# Fitting a minibinder to ribosomal protein L22

How does a small helical protein grip a surface where greasy and charged side chains sit side by side? Nonpolar groups favor burial, while charges are costly to strip of water unless they find a partner. That was the problem posed by this patch of helices and loops on 50S ribosomal protein L22, from the unclassified Microgenomates group. All structures and binding effects here are model predictions, and none was measured.

The target: MTLIKARNKFVRMSPRKIRQLVDHVKALSPAMALSQLEFVPKAAALPLAKTIRQAIANASHNLKIDQKSLKFKEIFVDEGKAAKRADKSHGSRFDRGIIKKKNSHITVILESR

The starting 76-residue minibinder: SIEERLDSVVEFISRKSDKADDLAKKAKEAVKKKDEEEFKELAKEIMRTLWDEISSEDYFYILSKFIELIKELKNQ

In silico complex, binder last:
């Protein structure tokens, strides 16, 4: 059994919205997941689909694994850290215009039989 | 049957939002004609319409049902 990993860091989308997609697609084959993501608005689907495609490419290119033998082992989404400064940091006074948006890190782990 | 299962999905959609009603009628006609490509495109349009209309749970329930129906229509 071989594990193949791909990660997409600093995605500008909330973890909650991405996790909703993950919960649905992780029960599917990677190929079916990509097919179903066609039905979802591109802004929500593209980061996840990109990560899935990268994991498949890692398996096929680096390990010569048949794409049809691949299954999802794990898909998870971590909340990305925003740059925050302590209240005693004078940097926050000069950087108040910086938008503190949530970032997400998407991890796809595939397994081969 | 495919038609009966589609009727059930369309009824579920209609209870949640009326914005896809016209598309749903067209999707029923596509199934009657056994036009898999037309049905798939109508299903995509329905799902794009519903993205902001219904809960995430209902959204992915409906999507799963459309994918099942597309597979069945393809195999007939």
């Amino acid at each position: 059994m071989t594990l193949i990993k791909a990660r997409n860091k600093f995605v500008r989308m909330s973890p909650r919205k991405i996790r909703q997609l993950v919960d649905h697609v992780k029960a599917l084959s990677p190929a079916m997941a990509l097919s179903q993501l066609e039905f979802v608005p591109k802004a929500a689907a593209l980061p996840l689909a990109k990560t899935i495609r990268q994991a498949i490419a890692n398996a096929s290119h680096n390990l010569k694994i048949d794409q049809k033998s691949l299954k999802f082992k794990e898909i998870f989404v971590d909340e990305g850290k925003a740059a925050k400064r302590a209240d005693k940091s004078h940097g926050s006074r000069f950087d108040r215009g910086i938008i503190k948006k949530k970032n997400s890190h998407i991890t796809v782990i595939l397994e081969s039989r | 049957s495919i038609e009966e299962r589609l009727d059930s999905v369309v009824e579920f959609i209609s209870r949640k939002s009326d914005k896809a009603d016209d598309l749903a009628k067209k999707a029923k006609e596509a199934v009657k004609k056994k036009d898999e490509e037309e049905f798939k495109e109508l299903a995509k349009e329905i799902m794009r319409t519903l993205w902001d209309e219904i809960s995430s749970e209902d959204y992915f329930y409906i999507l799963s049902k459309f994918i099942e129906l597309i597979k069945e229509l393809k195999n007939q």

The binder engaged through helices 3 and 4. Its Lys40, Lys44, Met47, Leu63, Ile67 and Ile70 surrounded target Phe39, and Lys44 also formed a salt bridge with target Glu38. Binder Trp51 lay against target Lys17, Leu21, Val40, Pro41 and Ala44, while binder Phe60 met target Leu21 and His24.

Each design below added mutations to the baseline, meaning the best design so far.

## Y59F+S64R

The predicted effect of Y59F+S64R on binding was favorable, and this became the baseline. On helix 4, Tyr59 had only grazed target Phe39, Val40 and Pro41, whereas Phe59 settled against Val40. Neither Ser64 nor Arg64 made steady contact, and binder Ile67 lost touch with Phe39. Removing a hydroxyl may have suited the nonpolar surroundings, but neither mutation was tested alone.

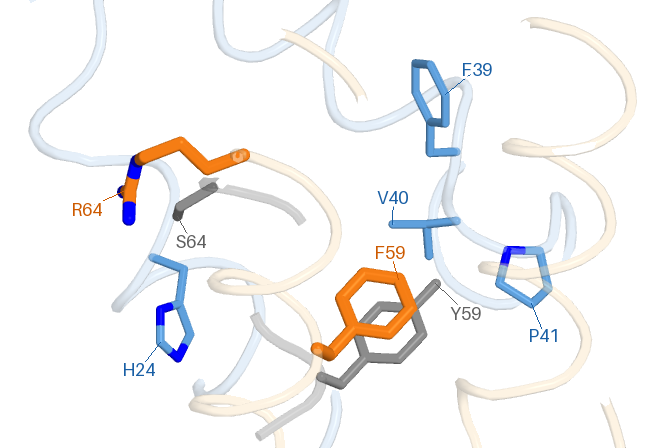
Y59F+S64R near target His24, Phe39, Val40 and Pro41, with old side chains in gray, new ones in orange and target residues in blue. The close-ups each come from a single predicted structure, whose polar contacts are dashed; the text counts only contacts that most of the models share.

## R48L

With R48L, predicted engagement was comparable to the baseline, which stood. Arg48, on helix 3, had hydrogen-bonded to the backbone of target Glu38 and rested against Pro41. Leucine kept only the Pro41 contact, suggesting that the hydrogen bond was dispensable.

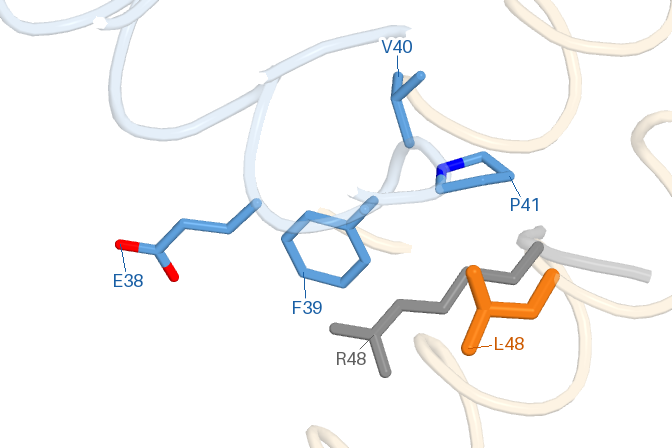
R48L beside target Glu38, Phe39, Val40 and Pro41.

## K44M+L63R

Modeling suggested that, with K44M+L63R, the binder lost much of its affinity, and the pair was dropped. No reliable pose emerged. Methionine could not reproduce Lys44's salt bridge to target Glu38, and arginine put a charge where Leu63 had lain against target Gln36 and Phe39. Either change could have been responsible.

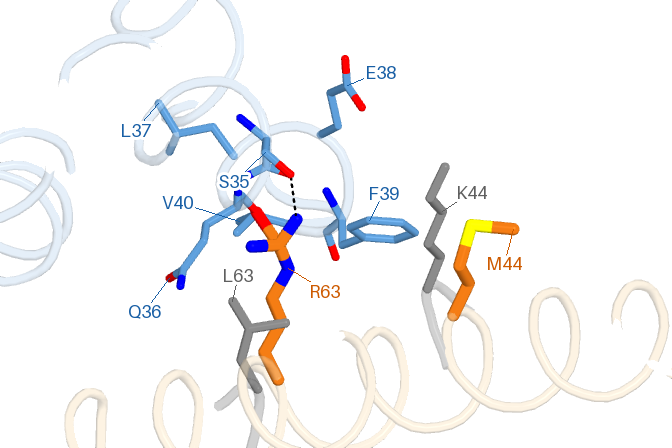
K44M+L63R with target residues Ser35 through Val40.

## S8R+A43G

Carrying S8R+A43G, the binder was predicted to bind about as before, so the baseline held. Position 8, on helix 1, had no lasting target contact as serine or arginine. On helix 3, Ala43 and Gly43 both just brushed target Phe39, so there was apparently little to lose.

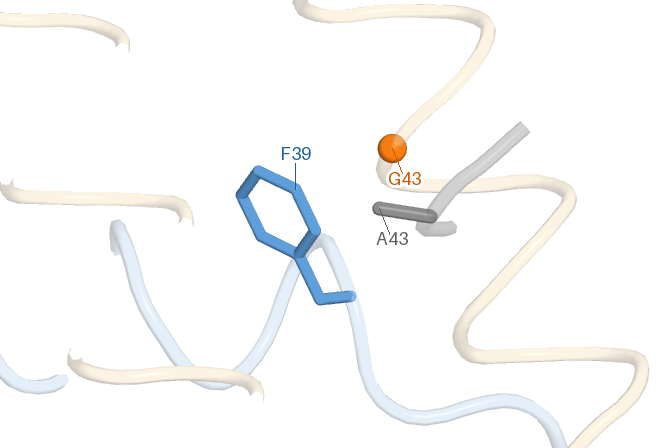
A43G next to target Phe39.

## D52H

The bottom line on D52H was essentially unchanged predicted binding, and it was not kept. Asp52, on helix 3, had formed a salt bridge with target Lys17, while histidine found no steady partner. Binder Trp51 exchanged target Ala44 for Lys42. The salt bridge seemed to add little, as is common when charges stay exposed to water.

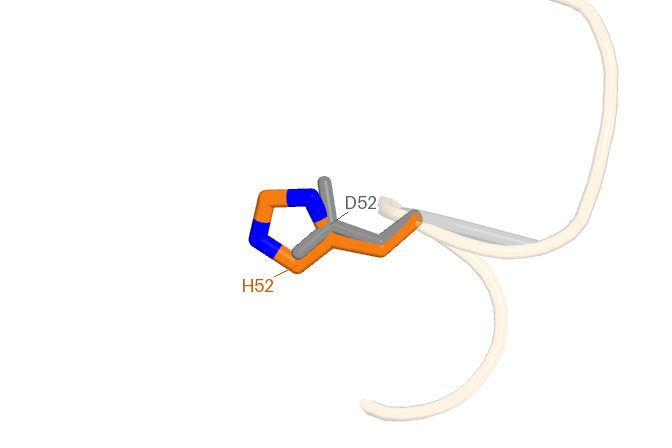
D52H, with the old binder laid onto the new pose and no target residue close enough to draw.

## R48F+F59W

The computed effect of R48F+F59W was roughly neutral, leaving the baseline in place. Phe48 gave up arginine's hydrogen bond to target Glu38 and spread across Phe39, Val40 and Pro41. Trp59 reached Phe39 as well as Val40. Extra aromatic contact with this loop brought no net gain, though opposing effects could have canceled.

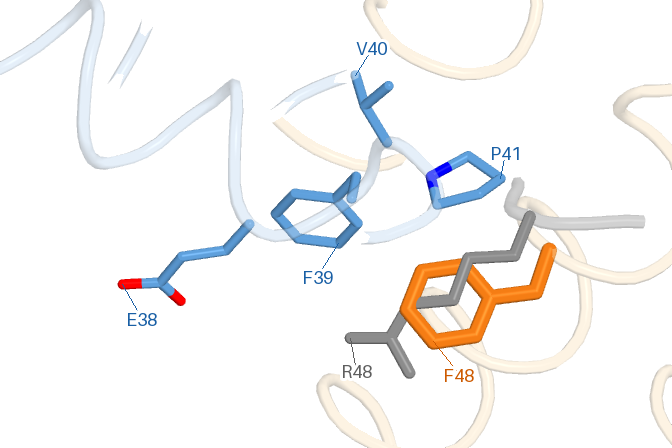
R48F alongside target Glu38, Phe39, Val40 and Pro41.

## A43F

A43F reduced predicted engagement and was set aside. Phenylalanine made fuller contact with target Phe39 than alanine had, while binder Ser56 reached target His24 and Trp51 swapped target Ala44 for Lys42. However, binder Met47 lost Phe39, and the Lys44 salt bridge to Glu38 broke. The large ring probably displaced neighbors that already fitted.

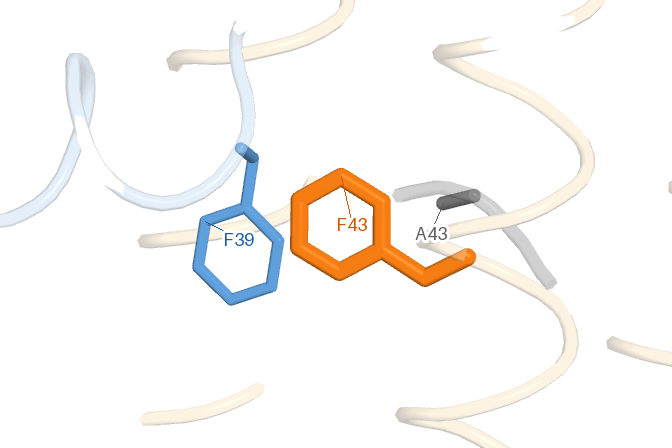
A43F facing target Phe39.

## F60S

Modeling indicated a steep loss of affinity with F60S, which was discarded. Phe60, on helix 4, had covered target Leu21 and His24, and with serine the binder could not be placed with confidence. A small polar side chain presumably offered too little nonpolar surface to hold this part of the interface.

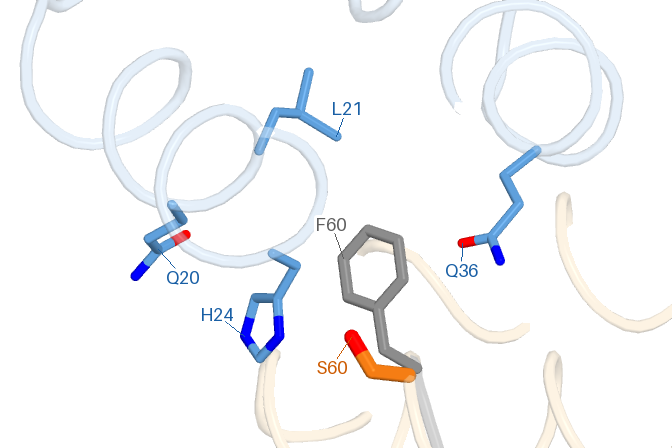
F60S laid onto the baseline's pose, near target Gln20, Leu21, His24 and Gln36.

## W51Q

With W51Q, the binder was expected to bind more loosely, so tryptophan stayed. Its broad ring had stretched from helix 3 across target Lys17, Leu21, Val40, Pro41 and Ala44, but glutamine retained only Pro41. Binder Met47 also lost target Phe39. New contacts from binder Phe59 to Pro41 and Ile67 to Phe39 evidently did not make up for the missing ring.

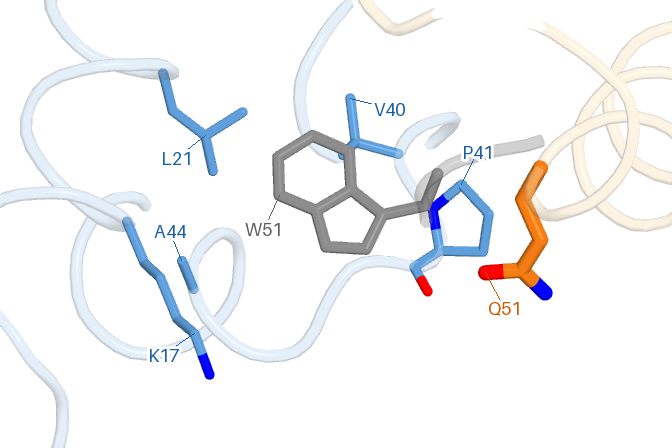
W51Q among target Lys17, Leu21, Val40, Pro41 and Ala44.

## F60M

The verdict on F60M was little change in predicted binding, and the baseline remained. Methionine met target Leu21 and His24 just as phenylalanine had, and binder Ile67 regained target Phe39. Taken with the serine result, this suggested that position 60 needed hydrophobic bulk but could do without an aromatic ring.

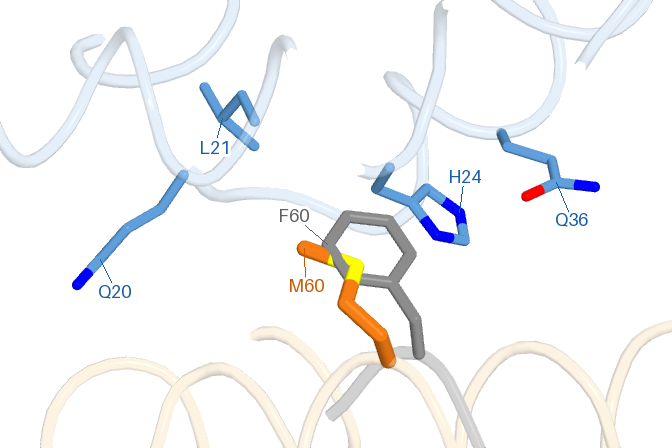
F60M with target Gln20, Leu21, His24 and Gln36.

## F60H+I67L

The predicted effect of F60H+I67L was strongly detrimental, and neither mutation was kept. The model found no trustworthy arrangement. Histidine put a polar ring where Phe60 had met target Leu21 and His24, while leucine reshaped the helix 4 side chain that had touched target Gln36. Polarity at position 60 would fit the serine result, but I67L may have contributed.

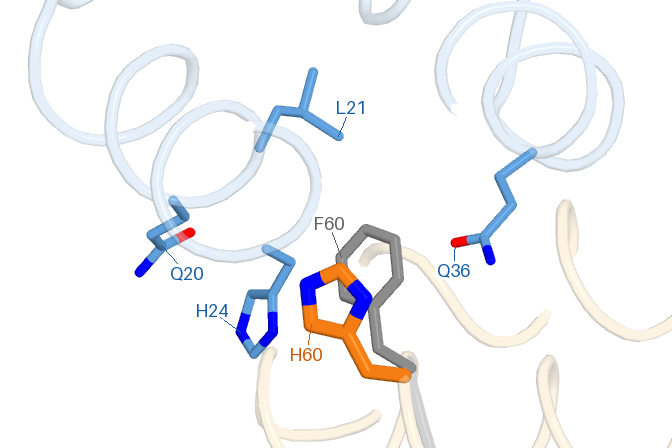
F60H overlaid on the baseline's pose, beside target Gln20, Leu21, His24 and Gln36.

## A43D

Computed engagement fell with A43D, so alanine was retained. Aspartate pressed against target Phe39, which alanine had only skimmed, and a carboxylate is a poor match for a nonpolar ring. Both larger residues tried here did worse, suggesting that the position was best left small.

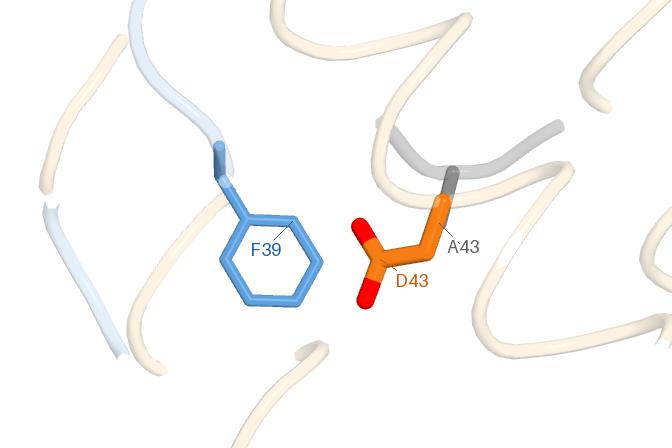
A43D beside target Phe39.

## F59Y+L63A

According to the model, F59Y+L63A cost the binder affinity, and the pair was not adopted. The pose became uncertain. Tyrosine restored a hydroxyl where Phe59 had met target Val40, and alanine removed most of the side chain that had contacted target Gln36 and Phe39. Since the starting design had docked with Tyr59, L63A was the likelier cause, though it was not isolated.

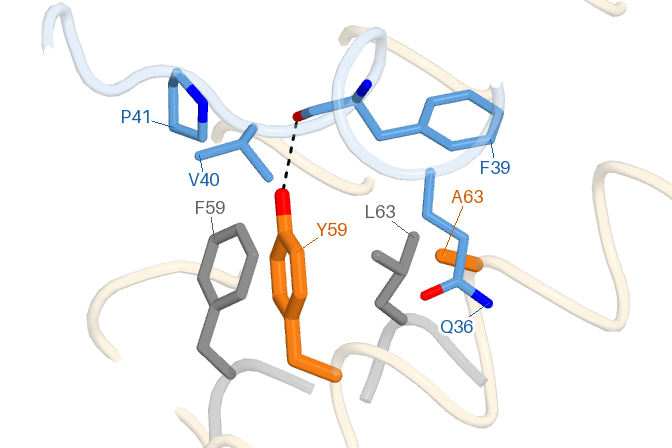
F59Y+L63A near target Gln36, Phe39, Val40 and Pro41.

## F60I

Once F60I was in place, the binder was predicted to bind far more tightly, making this the new baseline. Isoleucine kept target His24 but let go of Leu21. Elsewhere, binder Trp51 gained a backbone hydrogen bond with target Lys17, Arg64 came against His24, and Ile67 recovered Phe39. A compact, branched hydrophobe may have let the helices seat better than the longer phenylalanine or methionine allowed.

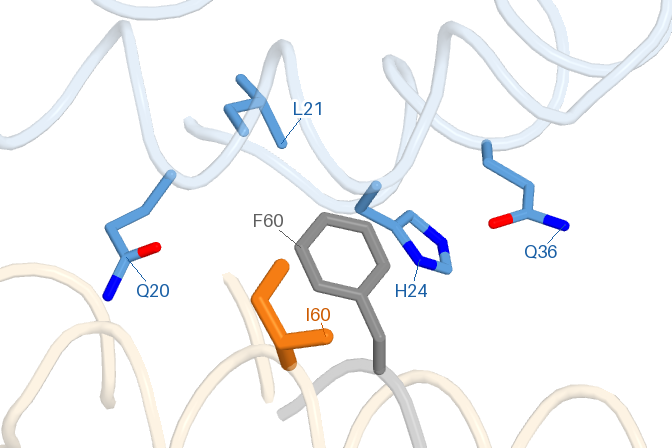
F60I amid target Gln20, Leu21, His24 and Gln36.

## F59R

The upshot of F59R was improved predicted binding, and it joined the baseline. Phe59 had rested on target Val40, whereas arginine only grazed His24, and the pose shifted. Binder Lys40 and Ala43 gained contact with target Phe39, and Trp51 with Lys42. Binder Met47 left Phe39, and the hydrogen bonds from Arg48 to Glu38 and Trp51 to Lys17 disappeared. These trades did not clearly explain the gain, which may have come from the overall repositioning.

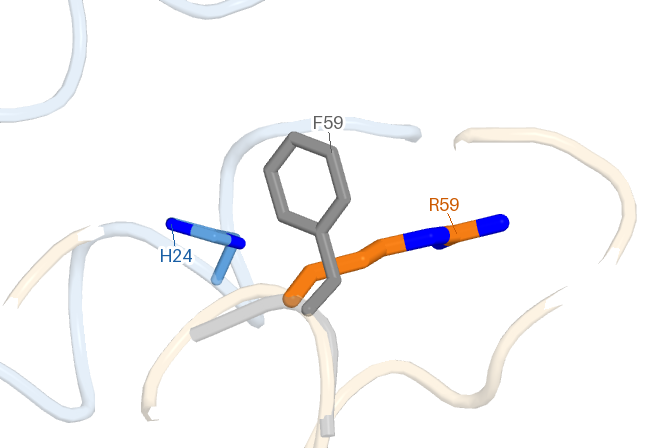
F59R near target His24, with the old binder laid onto the new pose.

## L63V

The modeled effect of L63V was about neutral, so leucine stayed. Valine preserved the contacts with target Gln36 and Phe39. Binder Lys40 gained a salt bridge to target Glu38, and both Trp51 and Ser56 reached target His24, the latter through a hydrogen bond. Binder Ile67 lost target Met32. A slightly smaller hydrophobe apparently sufficed, and the added polar contacts yielded no net benefit.

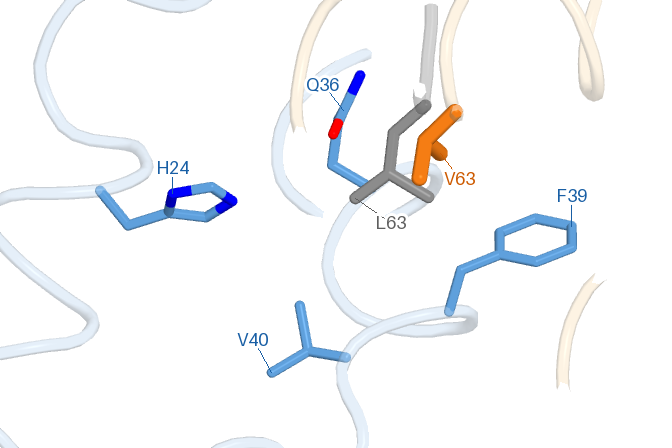
L63V with target His24, Gln36, Phe39 and Val40.

## What this target wants from a binder

The best design carried Y59R+F60I+S64R relative to the start. It was predicted to bind far better than the starting design, with a confidently modeled interface.

Its sequence: SIEERLDSVVEFISRKSDKADDLAKKAKEAVKKKDEEEFKELAKEIMRTLWDEISSEDRIYILRKFIELIKELKNQ

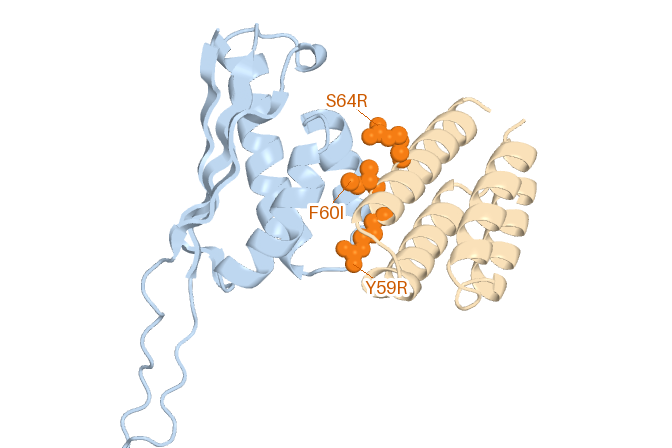
The final complex, with the target in pale blue, the binder in pale orange and the side chains changed by Y59R+F60I+S64R as orange spheres.

The predictions favored a binder that surrounded target Phe39, here with Lys40, Ala43, Lys44, Leu63, Ile67 and Ile70. Position 43 did best when small, and position 63 accepted leucine or valine. Ile67 also extended the interface over target Met32, Ser35 and Gln36.

Two other binder positions carried much of the load. Position 51 favored tryptophan's broad ring over glutamine, finishing against target Val40, Pro41 and Lys42. Position 60 favored a hydrophobe, above all isoleucine, which ended up against target His24 with a backbone hydrogen bond to Gln36. Next door, arginine outperformed phenylalanine at position 59 despite making little contact. Positions 48 and 52 tolerated losing their polar contacts, at least in the earlier pose.

The models argued against bulk or negative charge at position 43, and against small or polar residues at positions 51 and 60. Arginine or alanine at position 63 and the loss of Lys44 also looked risky, although each was tested only in a pair. Across these predictions, the fit of the nonpolar side chains appeared to matter more than simply adding contacts.